A helical minibinder against a MarR family regulator from Novosphingobium mathurense

The starting design is a 64-residue minibinder whose three helices rest against a helical patch of its target, a MarR family DNA-binding transcriptional regulator from Novosphingobium mathurense. All structures, and all judgments of whether a swap raises, lowers or preserves binding, are computed rather than measured.

Target sequence: MSMIDDGERLPAAMDPVETEFEIHSWPFYHLARLTAIYQQRMDASLKPLGVDVPRWRVLALLQKHDKCTITQLSMEAVTKVSTMAKIIQRMTAEGLITTQPSAEDARSTEVMLSERGSQLLEIVQEKVSRIGRQAFHDVADQEIDDLNRLCERMYSNLAP

Starting binder: PSELELLIADVLEKGRAVVRGDPSVTEEDRREFEAAFDRLVDFAKTATPEEKRQIRAALRELAQ

The binder's second helix lays Phe37 against target Arg116, Gln119 and Leu120, and Val41 against target Glu115, Arg116 and Gln119. Binder Asp38 forms a salt bridge with that arginine, while binder Ala44 and Lys45 lean on the glutamate. In the third helix, Arg56 and Arg60 meet target Glu122, and Leu59 covers target Gln119, Glu122 and Ile123. Binder Ala63 sits on target Ile123 and Glu126, with a backbone hydrogen bond to Arg130. The first helix contributes Val19, near target Leu49, Ile123 and Lys127. Each variant is made from and compared with the baseline, the best design so far.

With glycine in place of Ala44, the binder is predicted to hold the target more tightly. The alanine, in the second helix, rests on target Glu115, whereas glycine only grazes Glu115 and Gln119. Elsewhere, binder Leu40 gains a backbone hydrogen bond to target Gln119, and binder Lys52 a salt bridge with target Glu115. Removing the methyl group may let these neighbors settle closer. This variant becomes the baseline.

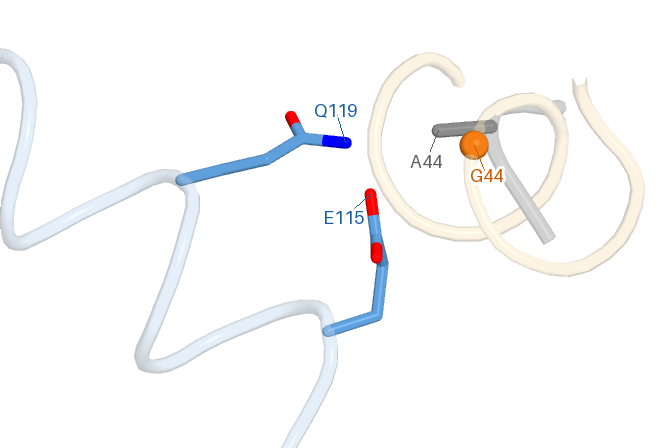
Glycine in place of Ala44 beside target Glu115 and Gln119, with the old side chain in gray, the new residue in orange and the target's residues in blue. Dashes in these pictures mark polar contacts in a single prediction; the text counts only contacts that most of the models share.

The variant with tyrosine in place of Val19 is compared with the baseline, and its predicted binding is far worse. The valine lies against target Leu49 and Ile123 and has a backbone hydrogen bond to Lys127. The variant cannot be placed reliably on the target, perhaps because a bulky phenol ring does not fit where a compact aliphatic group does. Valine stays.

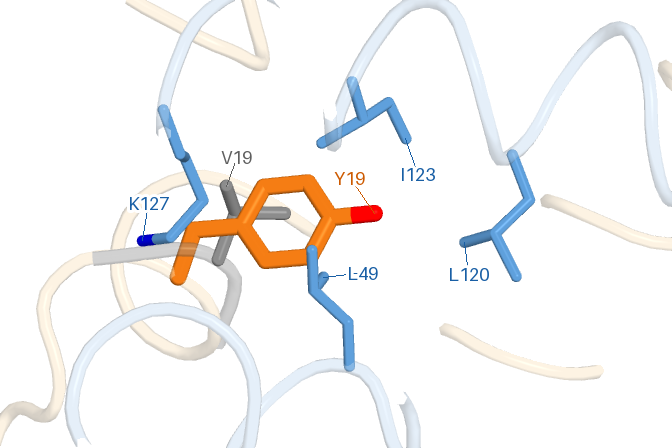
Tyrosine in place of Val19, overlaid on the baseline pose, with target Leu49, Leu120, Ile123 and Lys127.

What isoleucine in place of Arg30 does to modelled binding is weaken it greatly. This arginine in the second helix only brushes target Pro48, and isoleucine makes no consistent contact. So small a change in contacts does not explain so large a loss. The swap is dropped.

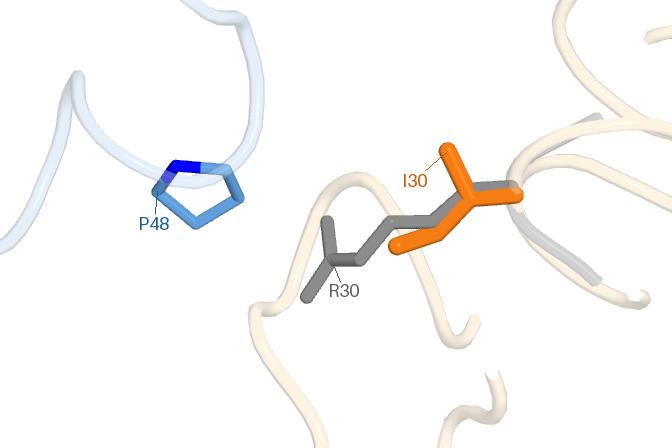
Isoleucine in place of Arg30, with target Pro48.

Introduced into the third helix, methionine in place of Ile55 gives a computed affinity that is roughly conserved. Isoleucine rests against target Gln119, while methionine lightly touches both Glu115 and Gln119. The position seems able to take a nonpolar side chain of another shape, but the baseline keeps isoleucine.

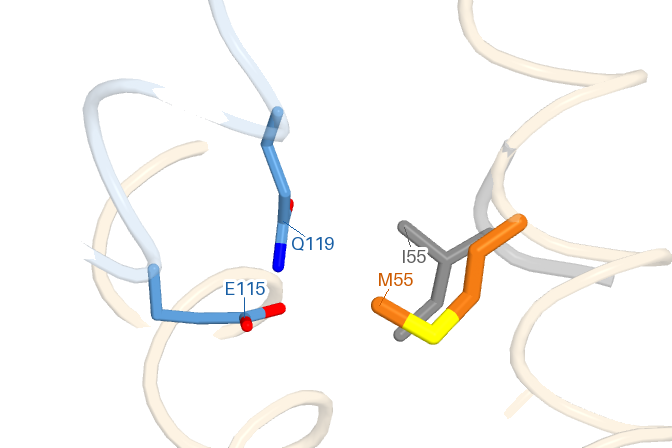
Methionine in place of Ile55, near target Glu115 and Gln119.

If the binder takes tyrosine in place of Phe37, its engagement with the target is expected to be severely impaired. The phenyl ring lies across target Arg116, Gln119 and Leu120, and with tyrosine no dependable bound arrangement emerges. The only addition is a hydroxyl, which may lack room or be buried without a hydrogen-bonding partner. Phenylalanine is retained.

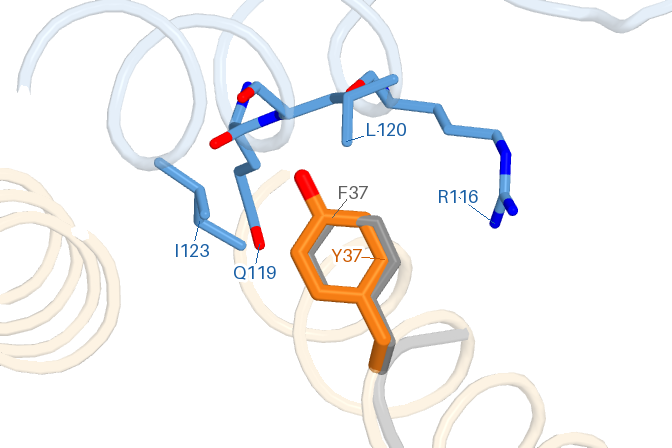
Tyrosine in place of Phe37, overlaid on the baseline pose, with target Arg116, Gln119, Leu120 and Ile123.

With lysine in place of Ile55, the binder is predicted to hold the target far more loosely. Isoleucine contacts target Gln119, but the lysine variant's position on the target is uncertain. Since the similarly long and flexible methionine is tolerated, the likelier problem is a charge in a partly buried spot. The baseline is unchanged.

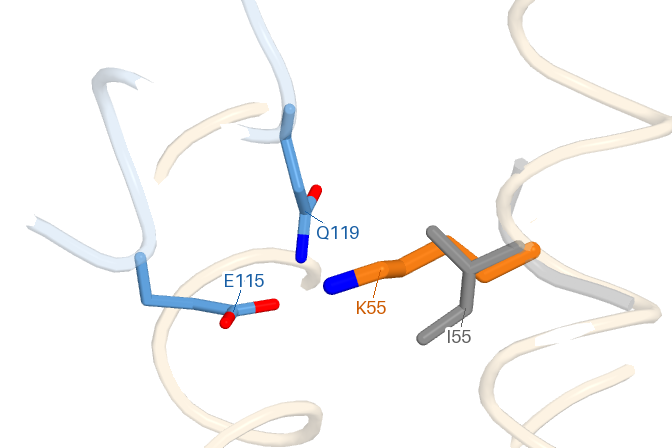
Lysine in place of Ile55, overlaid on the baseline pose, with target Glu115 and Gln119.

A variant combines isoleucine in place of Glu34, lysine in place of Arg56 and leucine in place of Ala63, and its computed binding is far worse. In the baseline, binder Glu34 forms a salt bridge with target Arg116, binder Arg56 lies along target Glu122, and binder Ala63 fits against target Ile123 and Glu126. The variant yields no trustworthy complex. A lost charge pair or crowding by leucine could each contribute, but the swaps cannot be separated here, and none is kept.

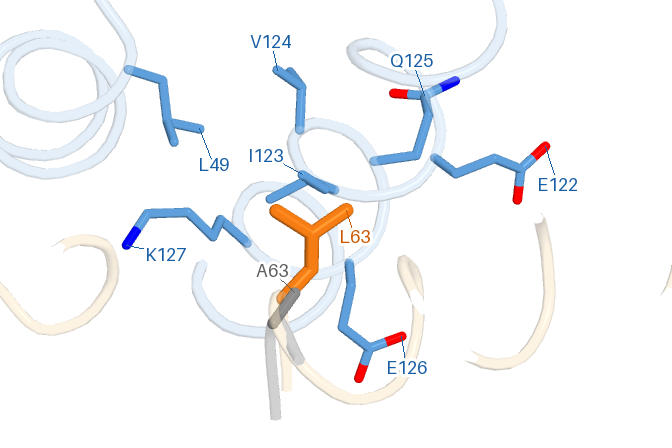
Leucine in place of Ala63, overlaid on the baseline pose, with target Leu49 and Glu122 through Lys127.

The predicted effect of lysine in place of Leu40 is to weaken binding sharply. This second-helix leucine has a backbone hydrogen bond to target Gln119, and the variant finds no well-defined seat. Lysine has the same backbone, so that contact alone does not explain the result. Leucine, which may help hold the binder's helices together, stays.

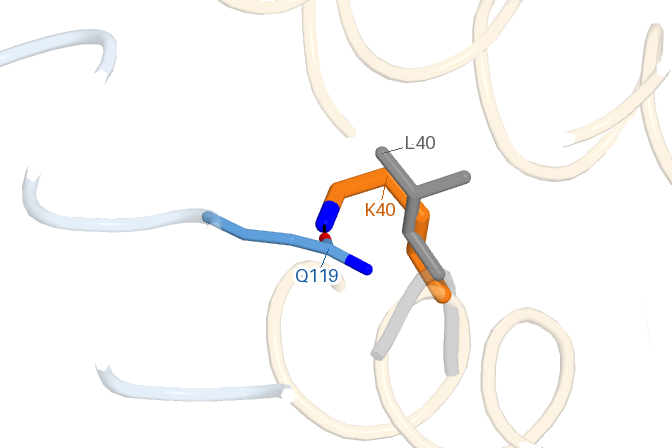
Lysine in place of Leu40, with target Gln119.

Arginine in place of Lys52 gives a modelled affinity that is improved. Both residues reach from the third helix to form a salt bridge with target Glu115, so the kind of contact is the same. Arginine's longer reach and flat guanidinium group may pair with the carboxylate in a better geometry. Arg52 joins Gly44 in the baseline.

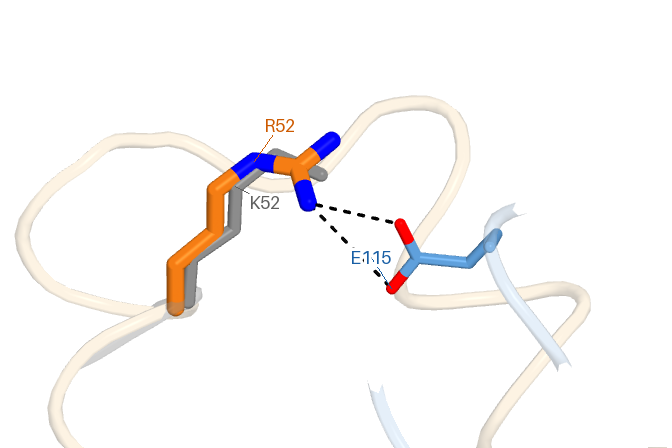
Arginine in place of Lys52, beside target Glu115.

If the binder takes glutamine in place of Glu51, alanine in place of Arg53 and asparagine in place of Leu59, its engagement is expected to be enhanced. All three lie in the third helix, but positions 51 and 53 have no lasting target contact before or after. Where leucine simply covers target Gln119, Glu122 and Ile123, asparagine hydrogen-bonds to the first two and still touches the third.

Around it, binder Phe37 now reaches target Ile123, and binder Arg52 settles against target Glu115 and hydrogen-bonds to Ser118. Binder Arg60 loses its salt bridge with target Glu122, and binder Gln64 its contact with target Glu126. An amide plausibly suits the polar residues facing position 59, although the gain belongs to the three swaps together. All three enter the baseline.

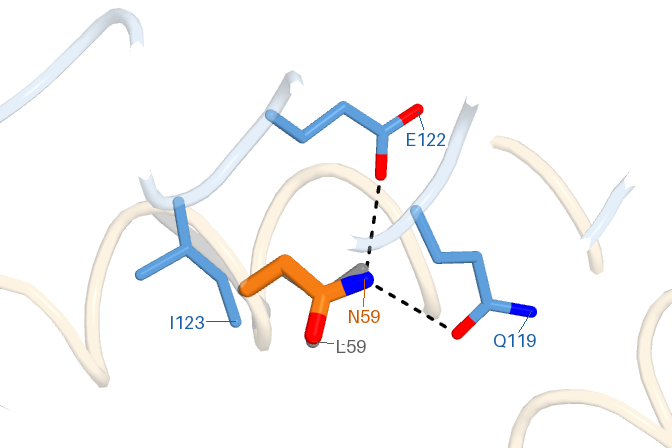
Asparagine in place of Leu59, with target Gln119, Glu122 and Ile123.

With isoleucine in place of Asn59, the binder is predicted to bind much more loosely. Isoleucine cannot make asparagine's hydrogen bonds to target Gln119 and Glu122, and the variant has no reliable placement. Because the equally nonpolar leucine does fit in earlier baselines, isoleucine's branch next to the backbone may add a problem of shape. Asparagine is kept.

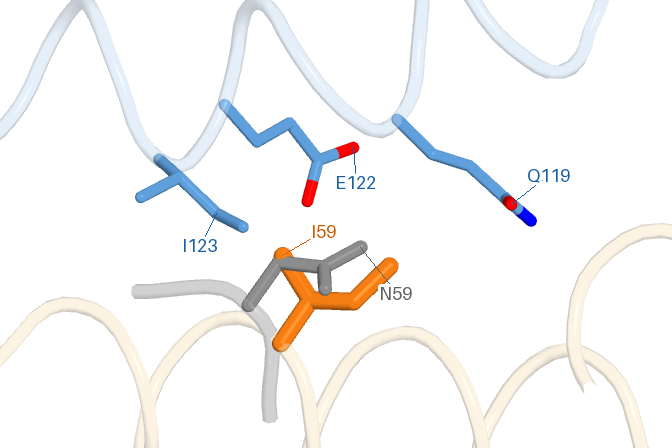
Isoleucine in place of Asn59, with target Gln119, Glu122 and Ile123.

Set against the baseline, the variant with phenylalanine in place of Ala63 has far worse computed binding. Alanine tucks the end of the third helix against target Ile123 and Glu126, with a backbone hydrogen bond to Arg130. No convincing complex is found with phenylalanine. Together with the earlier variant carrying leucine here, this suggests room for only a small side chain. Alanine remains.

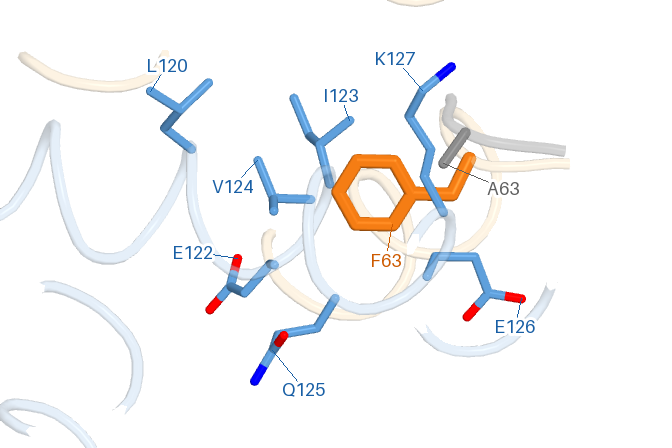
Phenylalanine in place of Ala63, overlaid on the baseline pose, with target Leu120 and Glu122 through Lys127.

What alanine in place of Val41 does to predicted binding is weaken it greatly. Valine spans target Glu115, Arg116 and Gln119, whereas alanine reaches only Arg116. Binder Asn59 also loses its hydrogen bond to target Gln119, so valine may both fill space and steady that glutamine for its other partners. The baseline keeps valine.

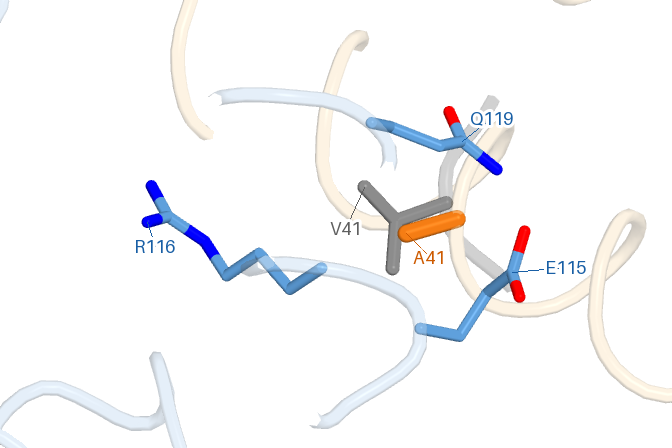
Alanine in place of Val41, with target Glu115, Arg116 and Gln119.

Introduced together, leucine in place of Val19, tyrosine in place of Arg30 and leucine in place of Asp38 give a computed affinity that is badly compromised. Binder Leu19 keeps valine's contacts with target Leu49 and Lys127 and adds Ile123. Binder Arg30 in this baseline hydrogen-bonds to the backbone of target Pro48, while tyrosine only skims Pro48, Leu49 and Gly50. Binder Leu38 touches target Arg116 but cannot replace aspartate's salt bridge. That arginine pairs with binder Glu34 instead and loses contact with binder Phe37. The lost polar bonds are plausible causes, though no swap is isolated. None is carried forward.

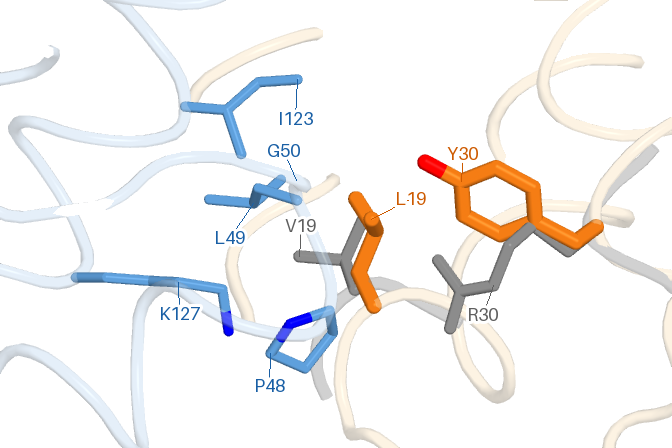
Leucine in place of Val19 and tyrosine in place of Arg30, with target Pro48, Leu49, Gly50, Ile123 and Lys127.

If the binder takes aspartate in place of Arg30, its engagement is expected to be severely impaired. Arginine donates a hydrogen bond to the backbone of target Pro48, and the variant cannot be positioned with confidence. Aspartate is short and has no side-chain donor. The three replacements tried here are consistent with a need for arginine's reach or positive charge, and it stays.

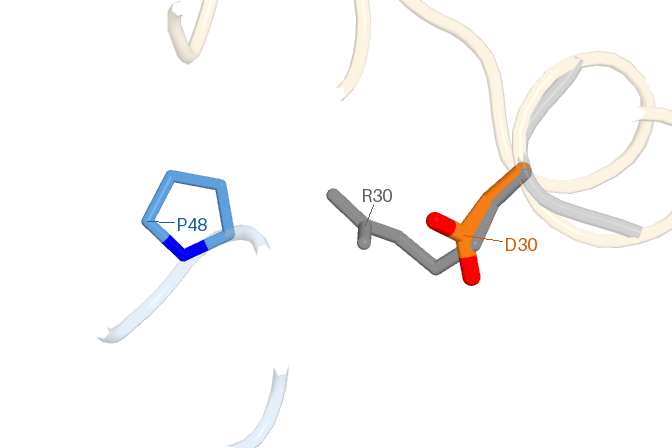
Aspartate in place of Arg30, overlaid on the baseline pose, with target Pro48.

With alanine in place of Leu62, the binder is predicted to hold the target far more loosely. Leucine extends from the third helix onto target Ile123, and without it the bound arrangement is unresolved. A methyl group is probably too short to keep this nonpolar contact, and may also leave a gap within the binder. Leucine is retained.

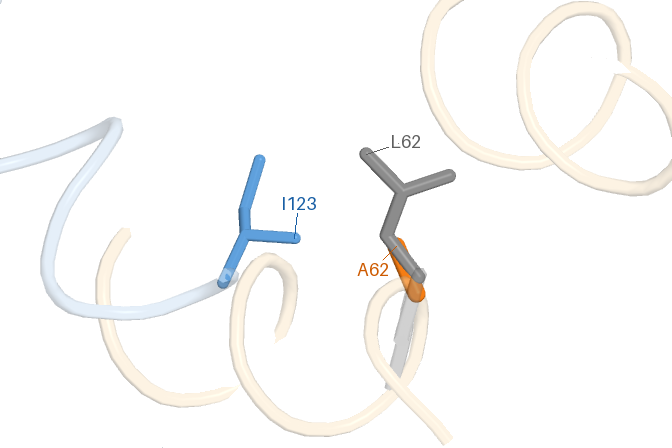
Alanine in place of Leu62, overlaid on the baseline pose, with target Ile123.

Tyrosine in place of Phe37 is tried again on the present baseline, and its modelled binding is far worse. The phenyl ring now contacts target Ile123 as well as Arg116, Gln119 and Leu120, and the variant again lacks a dependable placement. The same result in two backgrounds supports the inference that this site does not accommodate the hydroxyl. Phenylalanine stays.

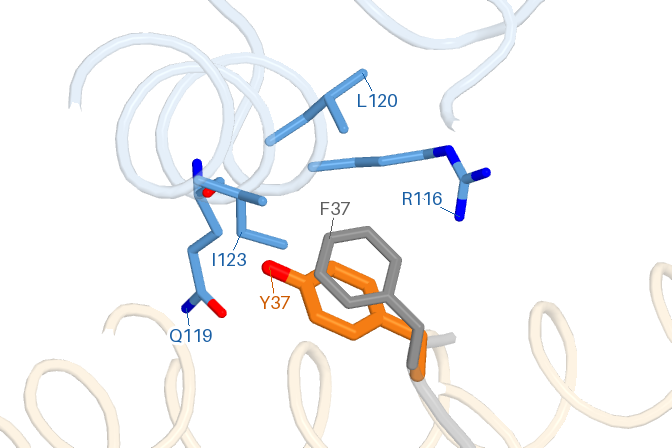
Tyrosine in place of Phe37, with target Arg116, Gln119, Leu120 and Ile123.

The computed effect of valine in place of Gly21 is to weaken binding. The glycine, in the loop after the first helix, scarcely meets target Pro48. Valine rests against that proline, but binder Val19 loses contact with target Leu49, and binder Arg30 loses its hydrogen bond to the proline's backbone. The added bulk may shift the loop at its neighbors' expense. Glycine is kept.

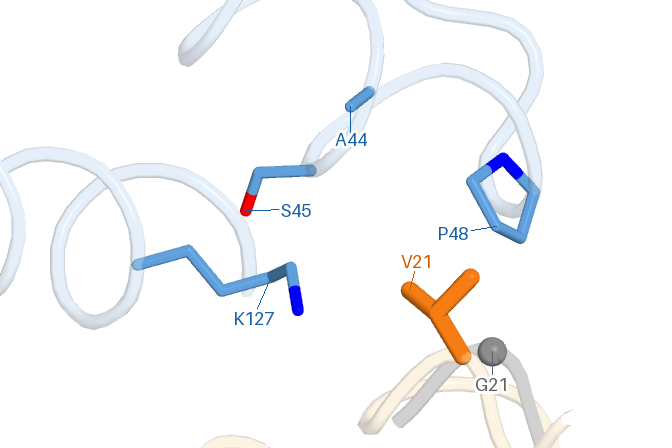
Valine in place of Gly21, with the target's Ala44, Ser45, Pro48 and Lys127.

The best design overall carries Gly44, Gln51, Arg52, Ala53 and Asn59. It is predicted to bind far better than the starting design, and its interface is modelled with confidence.

Final binder: PSELELLIADVLEKGRAVVRGDPSVTEEDRREFEAAFDRLVDFGKTATPEQRAQIRAANRELAQ

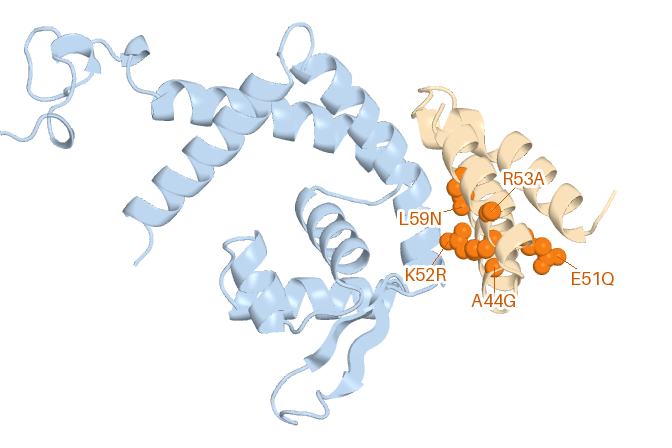
The whole final complex, with the target in pale blue, the binder in pale orange and the side chains that differ from the start as orange spheres.

Against this target, the predictions favor closely fitted nonpolar side chains along the helix running from target Glu115 to Arg130. On the binder, these are an unsubstituted phenyl ring at 37, valine at 41, leucine at 62, isoleucine or methionine at 55, a compact valine at 19 and a small alanine at 63. Glycine is preferred to alanine at 44, and to valine at 21.

The favored polar contacts surround this packing. Binder Arg52 pairs with target Glu115 and Glu122 and hydrogen-bonds to Ser118, while binder Asn59 links target Gln119 and Glu122, and binder Arg30 reaches the backbone of target Pro48. Salt bridges from binder Asp38 to target Arg116 and from binder Arg56 to target Glu122 are also present, though neither position is tested alone. The predictions disfavor large rings at binder positions 19 and 63, a hydroxyl at 37, lysine at 40 or 55, isoleucine at 59, trimming 41 or 62 to alanine, and giving up the arginine at 30.